Replacements in an antibody Fv modelled against a TRAM domain-containing protein

The target, a TRAM domain-containing protein from an Armatimonadota bacterium: MSYTTLNYSKGDEIDVKIDRPGLGMDEGIAHLDDNTMVVVVGAGDRVGETVHAVITGRLQTSLGDSFMASLKP

The starting antibody Fv: VH: QVQLQQSGAELVRPGTSVKVSCKASGYTDTYLIIEWIKQRPGQGLEWIGVIRSRKNKTNYNEKFRVKATLTADKSSSTAYMQLSSLTSDDSAVYFCARGSSEYWGQGTLVTVSA VL: DIVMTQAAPSVPVTPGESVSISCRSSKSTYDPEFGDSVFWFLQRPGQSPQVLIYRVSILESGVPDRFSGSGSGTAFTLRISRVEAEDVGVYYCMQISKGLKTFGSGTRLEIK

This is the structural model for those sequences.
């Protein structure tokens, strides 16, 4: 479990591989270089693909810190 | 930019079927995930279901599982919703939406009139 | 099935004041991995709904920061500070659970 995400902020662009579907139908789950989970909106049907996304916010859950991101066109 | 354009208003008789379309533009090579929402006049929003174009996978609100059939044509970037066995309770505006509901179509008015 | 309830069907407000809109779920919306998947939408008169807030508290791009969201579990709040005339419309909460979406009943914001 990672407790620090100081290297990423809202607005940062990332390239990440979508590992699995998220909770919502249009969400894909990826991980950053430090293994922090990212929920990518717009990437639900992109499992196995690398996508370009923009960080939109942070999530804090009982399993650790994560990010929300949106798929960038 | 992403835009969802829905087909025009429909005036139909009870007991018939109607098919509403939702064409996505601003995507050149993406998979479509399109959801549908019903709003009767003066009423709130009801989620009908979602279709993923990649494998034509659907998930429905059980209330609508028999009423609505969702399909998609990836080559034309168009999703469809067919409503069957129409009654006056089906008279509503129907919206399509994409993503986590961040892009919405303009709505299609369906009026079921005897 | 989760039912989302907005107890106030309408809320009158004077421009410049702040208002809070409440939403309750019949069951906890919390997921240990994803948190609460609760969203807020505004439907202005004659328009399609638009998303304001993702996952409880994350503002959609272009939404003014006078909008904020909070809550967890079964109780969620949308707060609008310094209400403007353009904020008139119906506000819906919505949750995602097991791939299904459920909208709240809606709260109409009216200028006094």
């Amino acid at each position: 479990m990672s407790y620090t995400t100081l290297n990423y902020s809202k607005g940062d662009e990332i390239d990440v591989k979508i590992d699995r579907p998220g909770l919502g139908m249009d969400e894909g789950i990826a991980h950053l270089d430090d293994n922090t989970m990212v929920v990518v909106v717009g990437a639900g049907d992109r499992v196995g693909e690398t996508v370009h996304a923009v960080i939109t916010g942070r999530l804090q859950t009982s399993l650790g810190d994560s990010f929300m991101a949106s798929l960038k066109p | 930019q992403v835009q969802l354009q829905q087909s025009g208003a429909e005036l139909v008789r009870p007991g018939t079927s109607v098919k509403v379309s939702c064409k996505a533009s601003g995507y050149t090579d993406t998979y479509l995930i399109i959801e549908w929402i019903k709003q009767r006049p003066g009423q709130g929003l009801e989620w009908i279901g979602v279709i993923r174009s990649r494998k034509n996978k659907t998930n429905y609100n059980e209330k609508f599982r028999v009423k609505a059939t969702l399909t998609a044509d990836k080559s034309s970037s168009t999703a469809y919703m067919q409503l069957s066995s129409l009654t006056s309770d089906d008279s509503a505006v129907y919206f399509c939406a994409r993503g986590s509901s961040e892009y919405w179509g303009q709505g299609t008015l369906v009026t079921v009139s005897a | 099935d989760i039912v989302m309830t907005q107890a106030a069907p309408s809320v009158p407000v004077t421009p410049g004041e702040s208002v809070s809109i409440s939403c309750r779920s019949s069951k906890s919306t919390y997921d240990p991995e994803f948190g609460d998947s609760v969203f807020w939408f505004l439907q202005r008169p004659g328009q399609s709904p638009q998303v304001l807030i993702y996952r409880v508290s994350i503002l959609e791009s272009g939404v003014p920061d006078r909008f904020s969201g909070s809550g967890s579990g079964t109780a969620f709040t949308l707060r609008i500070s310094r209400v403007e005339a353009e904020d008139v419309g119906v506000y819906y909460c919505m949750q995602i659970s097991k791939g299904l979406k459920t909208f709240g009943s809606g709260t109409r914001l009216e200028i006094k």

The site comprises a target loop from Gly22 to Asp26, an acidic patch at Asp45 and Glu49, and a strand leading from Thr56 into a loop at Ser62 and Leu63. Binder residues are prefixed H: (heavy) or L: (light) and numbered sequentially along each chain; target residues have no prefix. All structures and binding changes are computational predictions, not observations. Each round is compared with the baseline, the best design up to that point.

Round 1. With L:P32S/L:E33L, the binder is predicted to bind the target less readily. In CDR-L1, L:Pro32 hydrogen-bonds to Thr61 through its backbone and rests against Leu63, while L:Glu33 forms a salt bridge with Arg20. The variant cannot be placed reliably, so its contacts are unknown, but losing proline's rigidity or glutamate's charge could be responsible. The baseline stays.

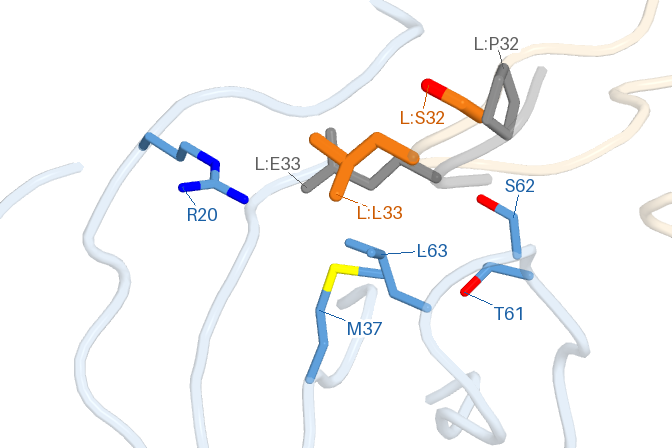
L:P32S/L:E33L near Arg20, Thr61 and Leu63, with old side chains gray, new ones orange and target residues blue. These views use one predicted model apiece and draw its polar contacts as dashes; only those that persist from model to model count as bonds in the text.

Round 2. H:I33V/L:G35R appears to impair modelled binding. H:Ile33 in CDR-H1 lies against Asp26 and Asp45, and L:Gly35 in CDR-L1 grazes Thr61. Valine may shorten a useful contact and arginine may crowd the loop, but the model gives no dependable complex in which to check. Neither is kept.

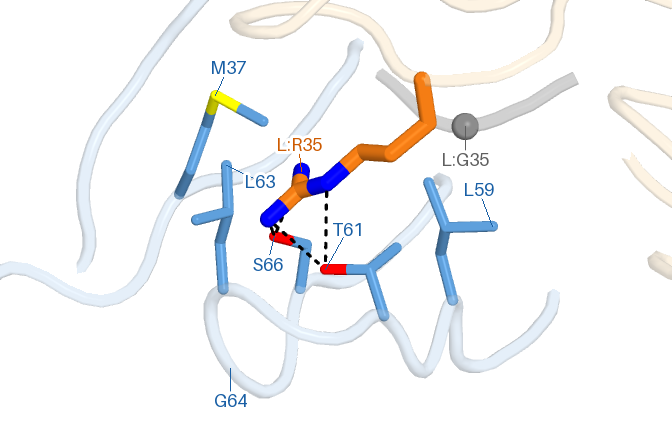
L:G35R near Leu59, Thr61 and Leu63.

Round 3. As for L:S37V/L:K101G, predicted binding improves. In CDR-L1, L:Ser37 only brushes Leu23, whereas valine settles against it, a natural hydrophobic match. In CDR-L3, L:Lys101 has no persistent contact, and glycine lightly meets Met25. H:Trp47 takes up contact with Met25 as H:Arg52 loses its packing there, and L:Asp31 reaches Leu23. The pair enters the baseline, with the credit unresolved.

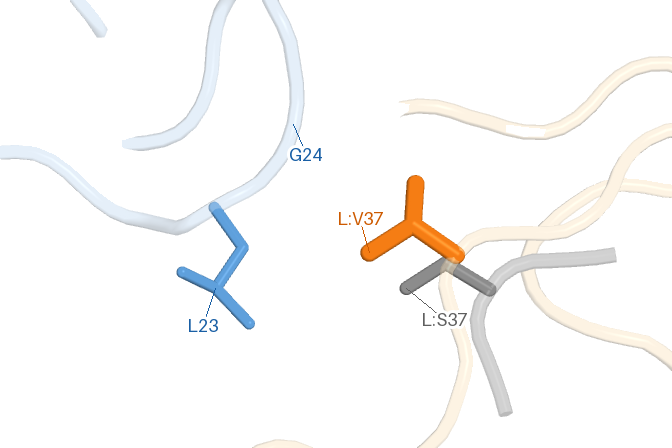
L:S37V beside Leu23 and Gly24.

Round 4. What H:R98Y/L:G101K does to predicted binding is weaken it greatly. Tyrosine cannot reproduce the salt bridge between H:Arg98 in CDR-H3 and Asp26, and the restored lysine adds bulk and charge near Met25. No trustworthy complex emerges to distinguish these explanations, and both replacements are dropped.

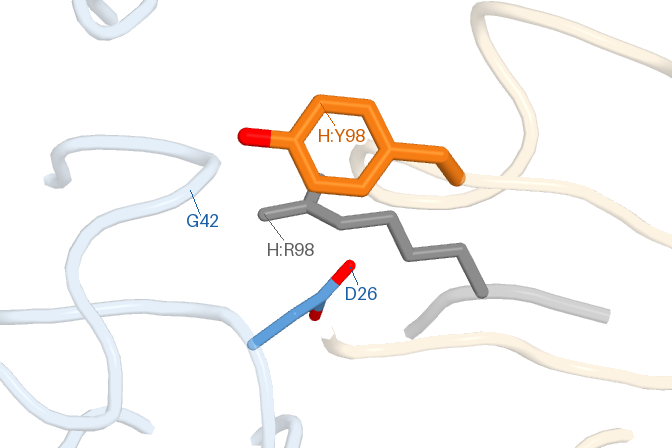
H:R98Y near Asp26 and Gly42.

Round 5. The effect of H:G99K/L:D31T on computed binding is about neutral. H:Gly99 in CDR-H3 skims Met25 and Asp26, and lysine skims only Asp26, forming no salt bridge. L:Thr31 touches Leu23 as the aspartate does. Elsewhere, new contacts with Gly44 and Leu63 may offset lost salt bridges to Asp26 and Asp45. The baseline is unchanged.

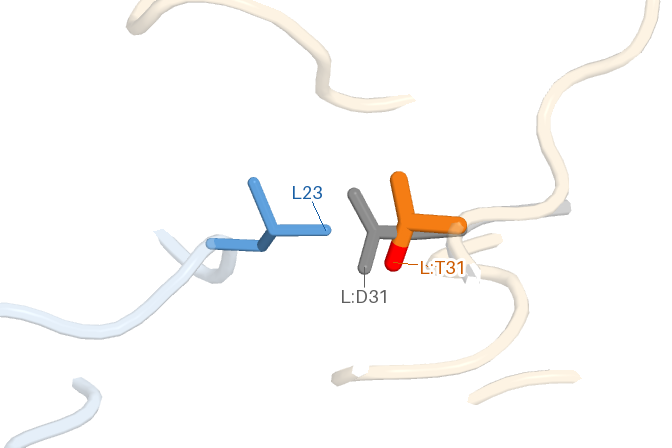
L:D31T beside Leu23.

Round 6. With L:F34E, the binder is predicted to bind the target far more readily. L:Phe34 in CDR-L1 lies against Arg20, Leu23, Ile29 and Met37. Glutamate keeps the hydrophobic contacts, reaches Gly22, and adds a salt bridge with Arg20 and a hydrogen bond to the Leu23 backbone. These polar partners, which a phenyl ring cannot satisfy, apparently outweigh the like charge of nearby Glu27. H:Tyr31 also gains contacts with Asp26, Gly42 and Gly44, while H:Arg98 loses its salt bridge. This becomes the baseline.

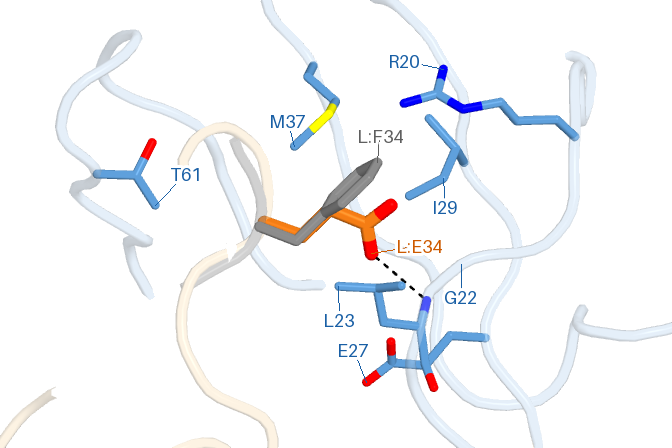
L:F34E among Arg20, Leu23, Glu27, Ile29 and Met37.

Round 7. L:Y30N/L:E33I appears to impair predicted binding. L:Tyr30 in CDR-L1 hydrogen-bonds to the Ser62 backbone, whereas the shorter asparagine holds no lasting contact. Isoleucine gives up the Arg20 salt bridge and Thr61 hydrogen bond of L:Glu33 for glancing contacts, and H:Tyr31 loses its recent gains. As in round 1, a hydrophobic residue seems a poor partner for Arg20, though neither round isolates it. The pair is discarded.

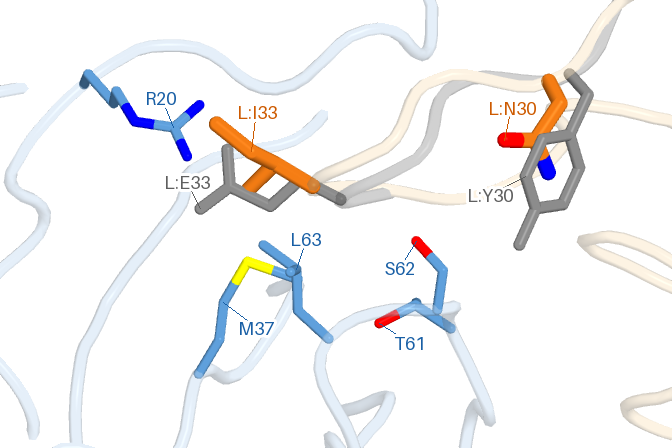
L:Y30N/L:E33I near Arg20, Met37, Thr61 and Ser62.

Round 8. In the case of H:T28D/L:I58F, modelled binding improves. Neither threonine nor aspartate at H:28 in CDR-H1 engages the target steadily. L:Ile58 in CDR-L2 contacts Met68, and phenylalanine extends this to Gly57, whose lack of a side chain plausibly leaves room for a flat ring. Both are carried forward.

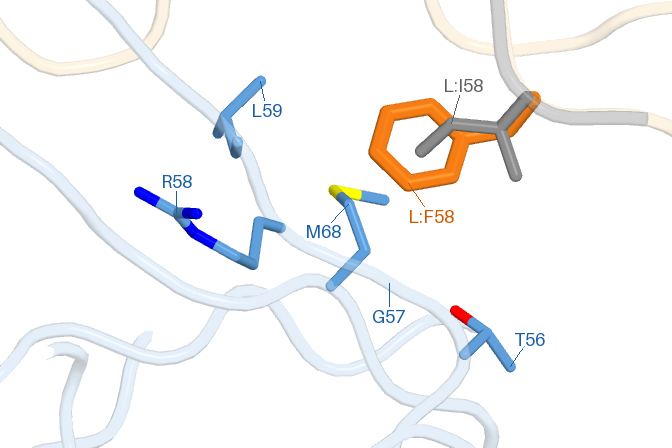
L:I58F near Gly57 and Met68.

Round 9. What L:V37H does to computed binding is weaken it. Histidine retains valine's contacts with Leu23 and Gly24 and adds hydrogen bonds to Glu27 and the Gly24 backbone. However, the framework residue L:Tyr54 loses its hold on Thr56 and Met68. The larger, polar ring may gain its bonds at the expense of the surrounding fit. Valine stays.

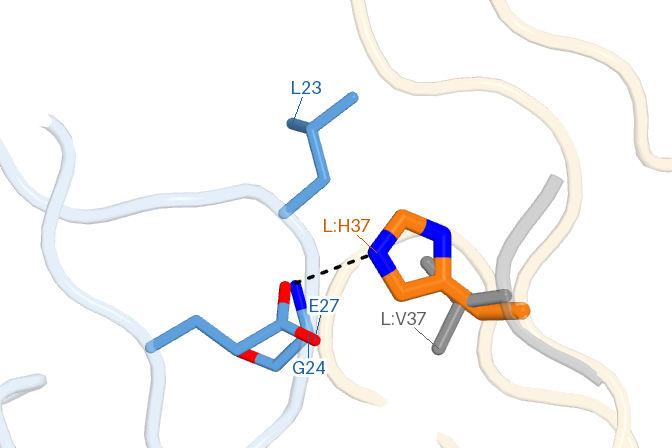
L:V37H near Leu23, Gly24 and Glu27.

Round 10. The effect of L:Y30S/L:F58W on predicted binding is strongly negative. Serine loses the contacts of L:Tyr30 with Thr61 and Ser62. Tryptophan spreads beyond Gly57 and Met68 to Thr56 and Arg58, but the hydrogen bond from L:Tyr54 to Thr56 disappears. Either the missing tyrosine or an oversized ring could account for the result, and neither replacement is kept.

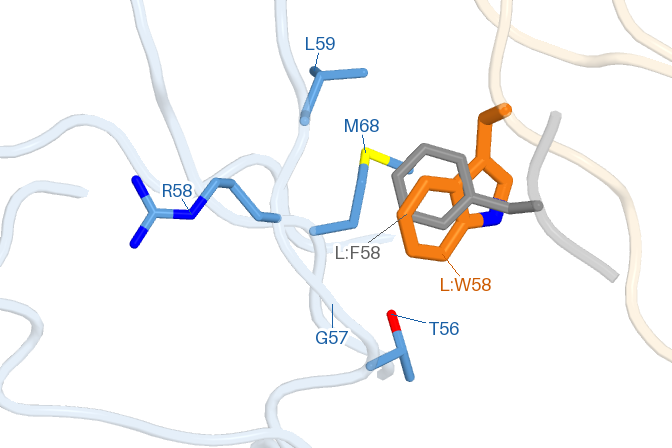
L:F58W near Thr56, Gly57, Arg58 and Met68.

Round 11. With L:F58I, the binder is expected to bind the target less readily. Isoleucine keeps Met68 but loses Gly57. This lone reversal shows that the predictions favor phenylalanine here, whatever H:Asp28 contributes in round 8. The baseline retains L:Phe58.

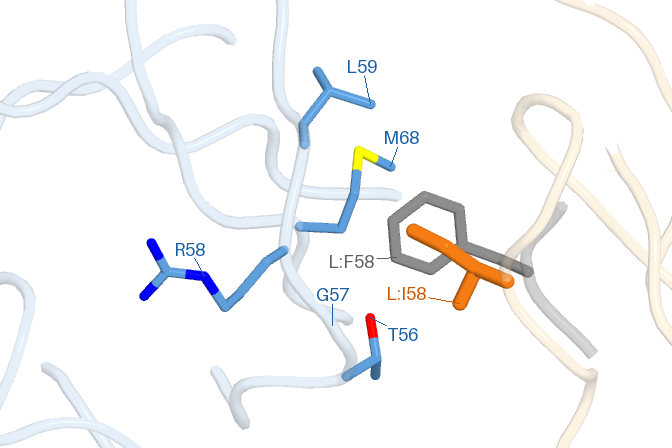
L:F58I near Gly57 and Met68.

Round 12. H:R98E/H:S100A appears to impair modelled binding. Position H:98 has no stable target contact before or after. H:Ser100, also in CDR-H3, grazes Asp26 and Val41, whereas alanine meets Met25. The contacts do not explain the decline, although an added negative charge near Asp26 may be unfavorable. Both are dropped.

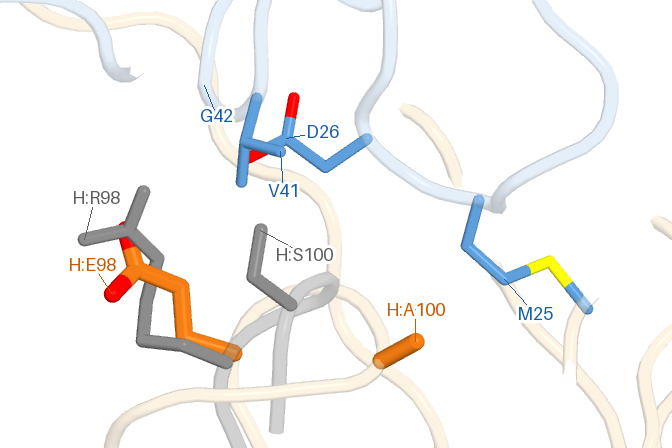
H:R98E/H:S100A near Met25, Asp26 and Val41.

Round 13. With H:S100K/L:G99I, predicted binding suffers. Lysine leans on Val41 without pairing with Asp26, and isoleucine in CDR-L3 touches Met25 no more firmly than glycine does. L:Val37 loses Gly24, suggesting that the added bulk disturbs the fit around this target loop. The baseline stands.

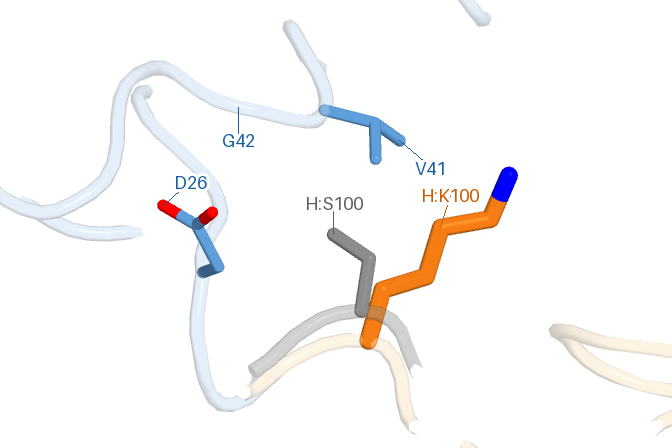
H:S100K near Asp26 and Val41.

Round 14. What H:E35I/H:S100V does to computed binding is weaken it. Isoleucine in CDR-H1 contacts Met25 as H:Glu35 does, so its hydrophobicity brings no new partner, and H:Val100 makes no sustained contact. L:Val37 again loses Gly24, and L:Tyr54 loses its bond to Thr56. The pair is set aside.

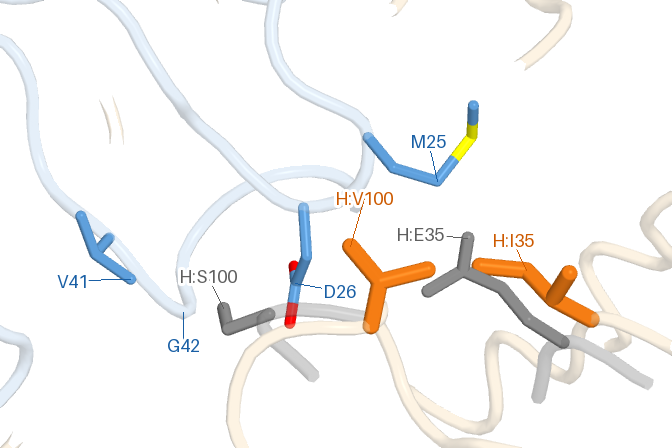
H:E35I/H:S100V near Met25, Asp26 and Val41.

Round 15. The effect of H:S100F/L:I96N on modelled binding is strongly negative. Phenylalanine reaches Met25, while asparagine in CDR-L3 keeps isoleucine's Met25 contact and adds a hydrogen bond to the Leu23 backbone. Contacts with Gly44 and Ser62 appear, but the H:Arg52 salt bridge with Asp45, the L:Pro32 backbone bond with Leu63 and the L:Val37 contact with Gly24 are lost. Crowding or added polarity around Met25 may shift the interface. Neither is adopted.

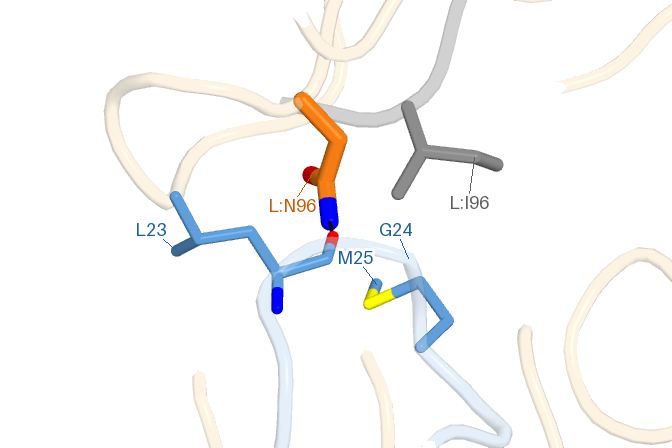
L:I96N near Leu23, Gly24 and Met25.

Round 16. With L:Y30H/L:G35T, the binder is predicted to bind the target far less readily. Histidine merely brushes Ser62, giving up tyrosine's hydrogen bond and Thr61 contact. Threonine reaches Leu59, but the backbone bonds from L:Pro32 and L:Glu33 to the Thr61–Leu63 segment vanish. CDR-L1 may depend on glycine's conformational freedom, tyrosine's reach or both. The baseline is retained.

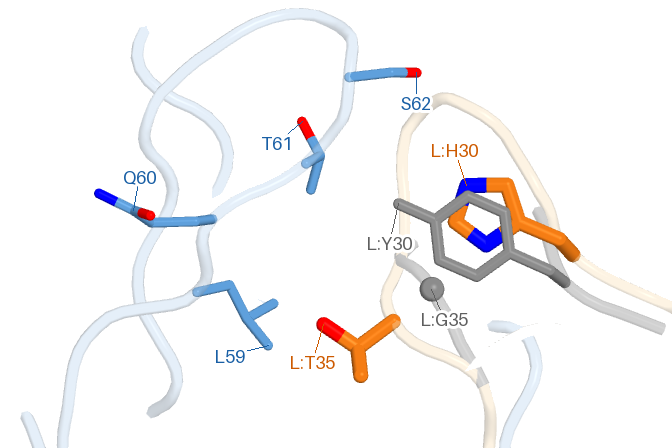
L:Y30H/L:G35T near Leu59, Thr61 and Ser62.

The best design is that of round 8, carrying H:T28D and L:F34E/L:S37V/L:I58F/L:K101G. Its interface is modelled with confidence, and it is predicted to bind far better than the start.

Final sequence: VH: QVQLQQSGAELVRPGTSVKVSCKASGYDDTYLIIEWIKQRPGQGLEWIGVIRSRKNKTNYNEKFRVKATLTADKSSSTAYMQLSSLTSDDSAVYFCARGSSEYWGQGTLVTVSA VL: DIVMTQAAPSVPVTPGESVSISCRSSKSTYDPEEGDVVFWFLQRPGQSPQVLIYRVSFLESGVPDRFSGSGSGTAFTLRISRVEAEDVGVYYCMQISKGLGTFGSGTRLEIK

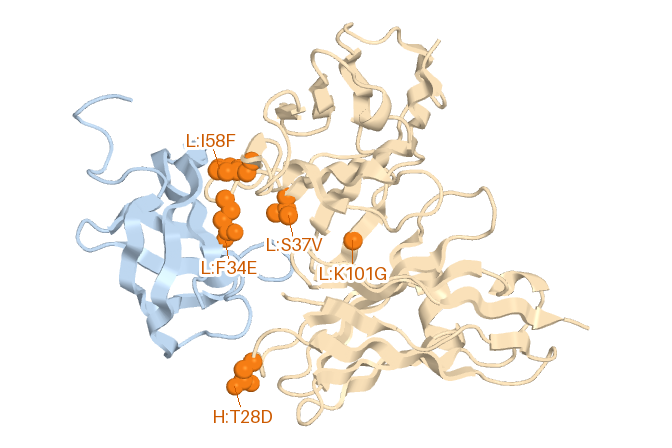
The final complex, with the target pale blue, the binder pale orange and side chains that differ from the start as orange spheres.

The predictions favor a binder that encloses Leu23 and Met25 and meets the surrounding charges with opposite ones. Leu23 suits a compact hydrophobic residue, L:Val37, while Met25 sits among H:Glu35, H:Trp47, H:Val50 and L:Ile96. H:Arg52 and H:Arg54 pair with Asp45 and Glu49, L:Arg55 with Glu27, and L:Glu33 with Arg20. The clearest single gain is glutamate at L:34, which combines packing with a hydrogen bond to the Leu23 backbone; its own salt bridge to Arg20 is absent from the final model. Gly57 and Met68 favor phenylalanine over isoleucine at L:58.

The predictions also favor preserving L:Tyr30, L:Pro32, L:Glu33 and L:Gly35 along the Thr61–Leu63 segment, and serine at H:100, although these positions are only ever changed in pairs. They disfavor histidine at L:37 and, more tentatively, added bulk around Met25. New hydrogen bonds or wider contact bring no predicted benefit in the variants that lose established contacts elsewhere.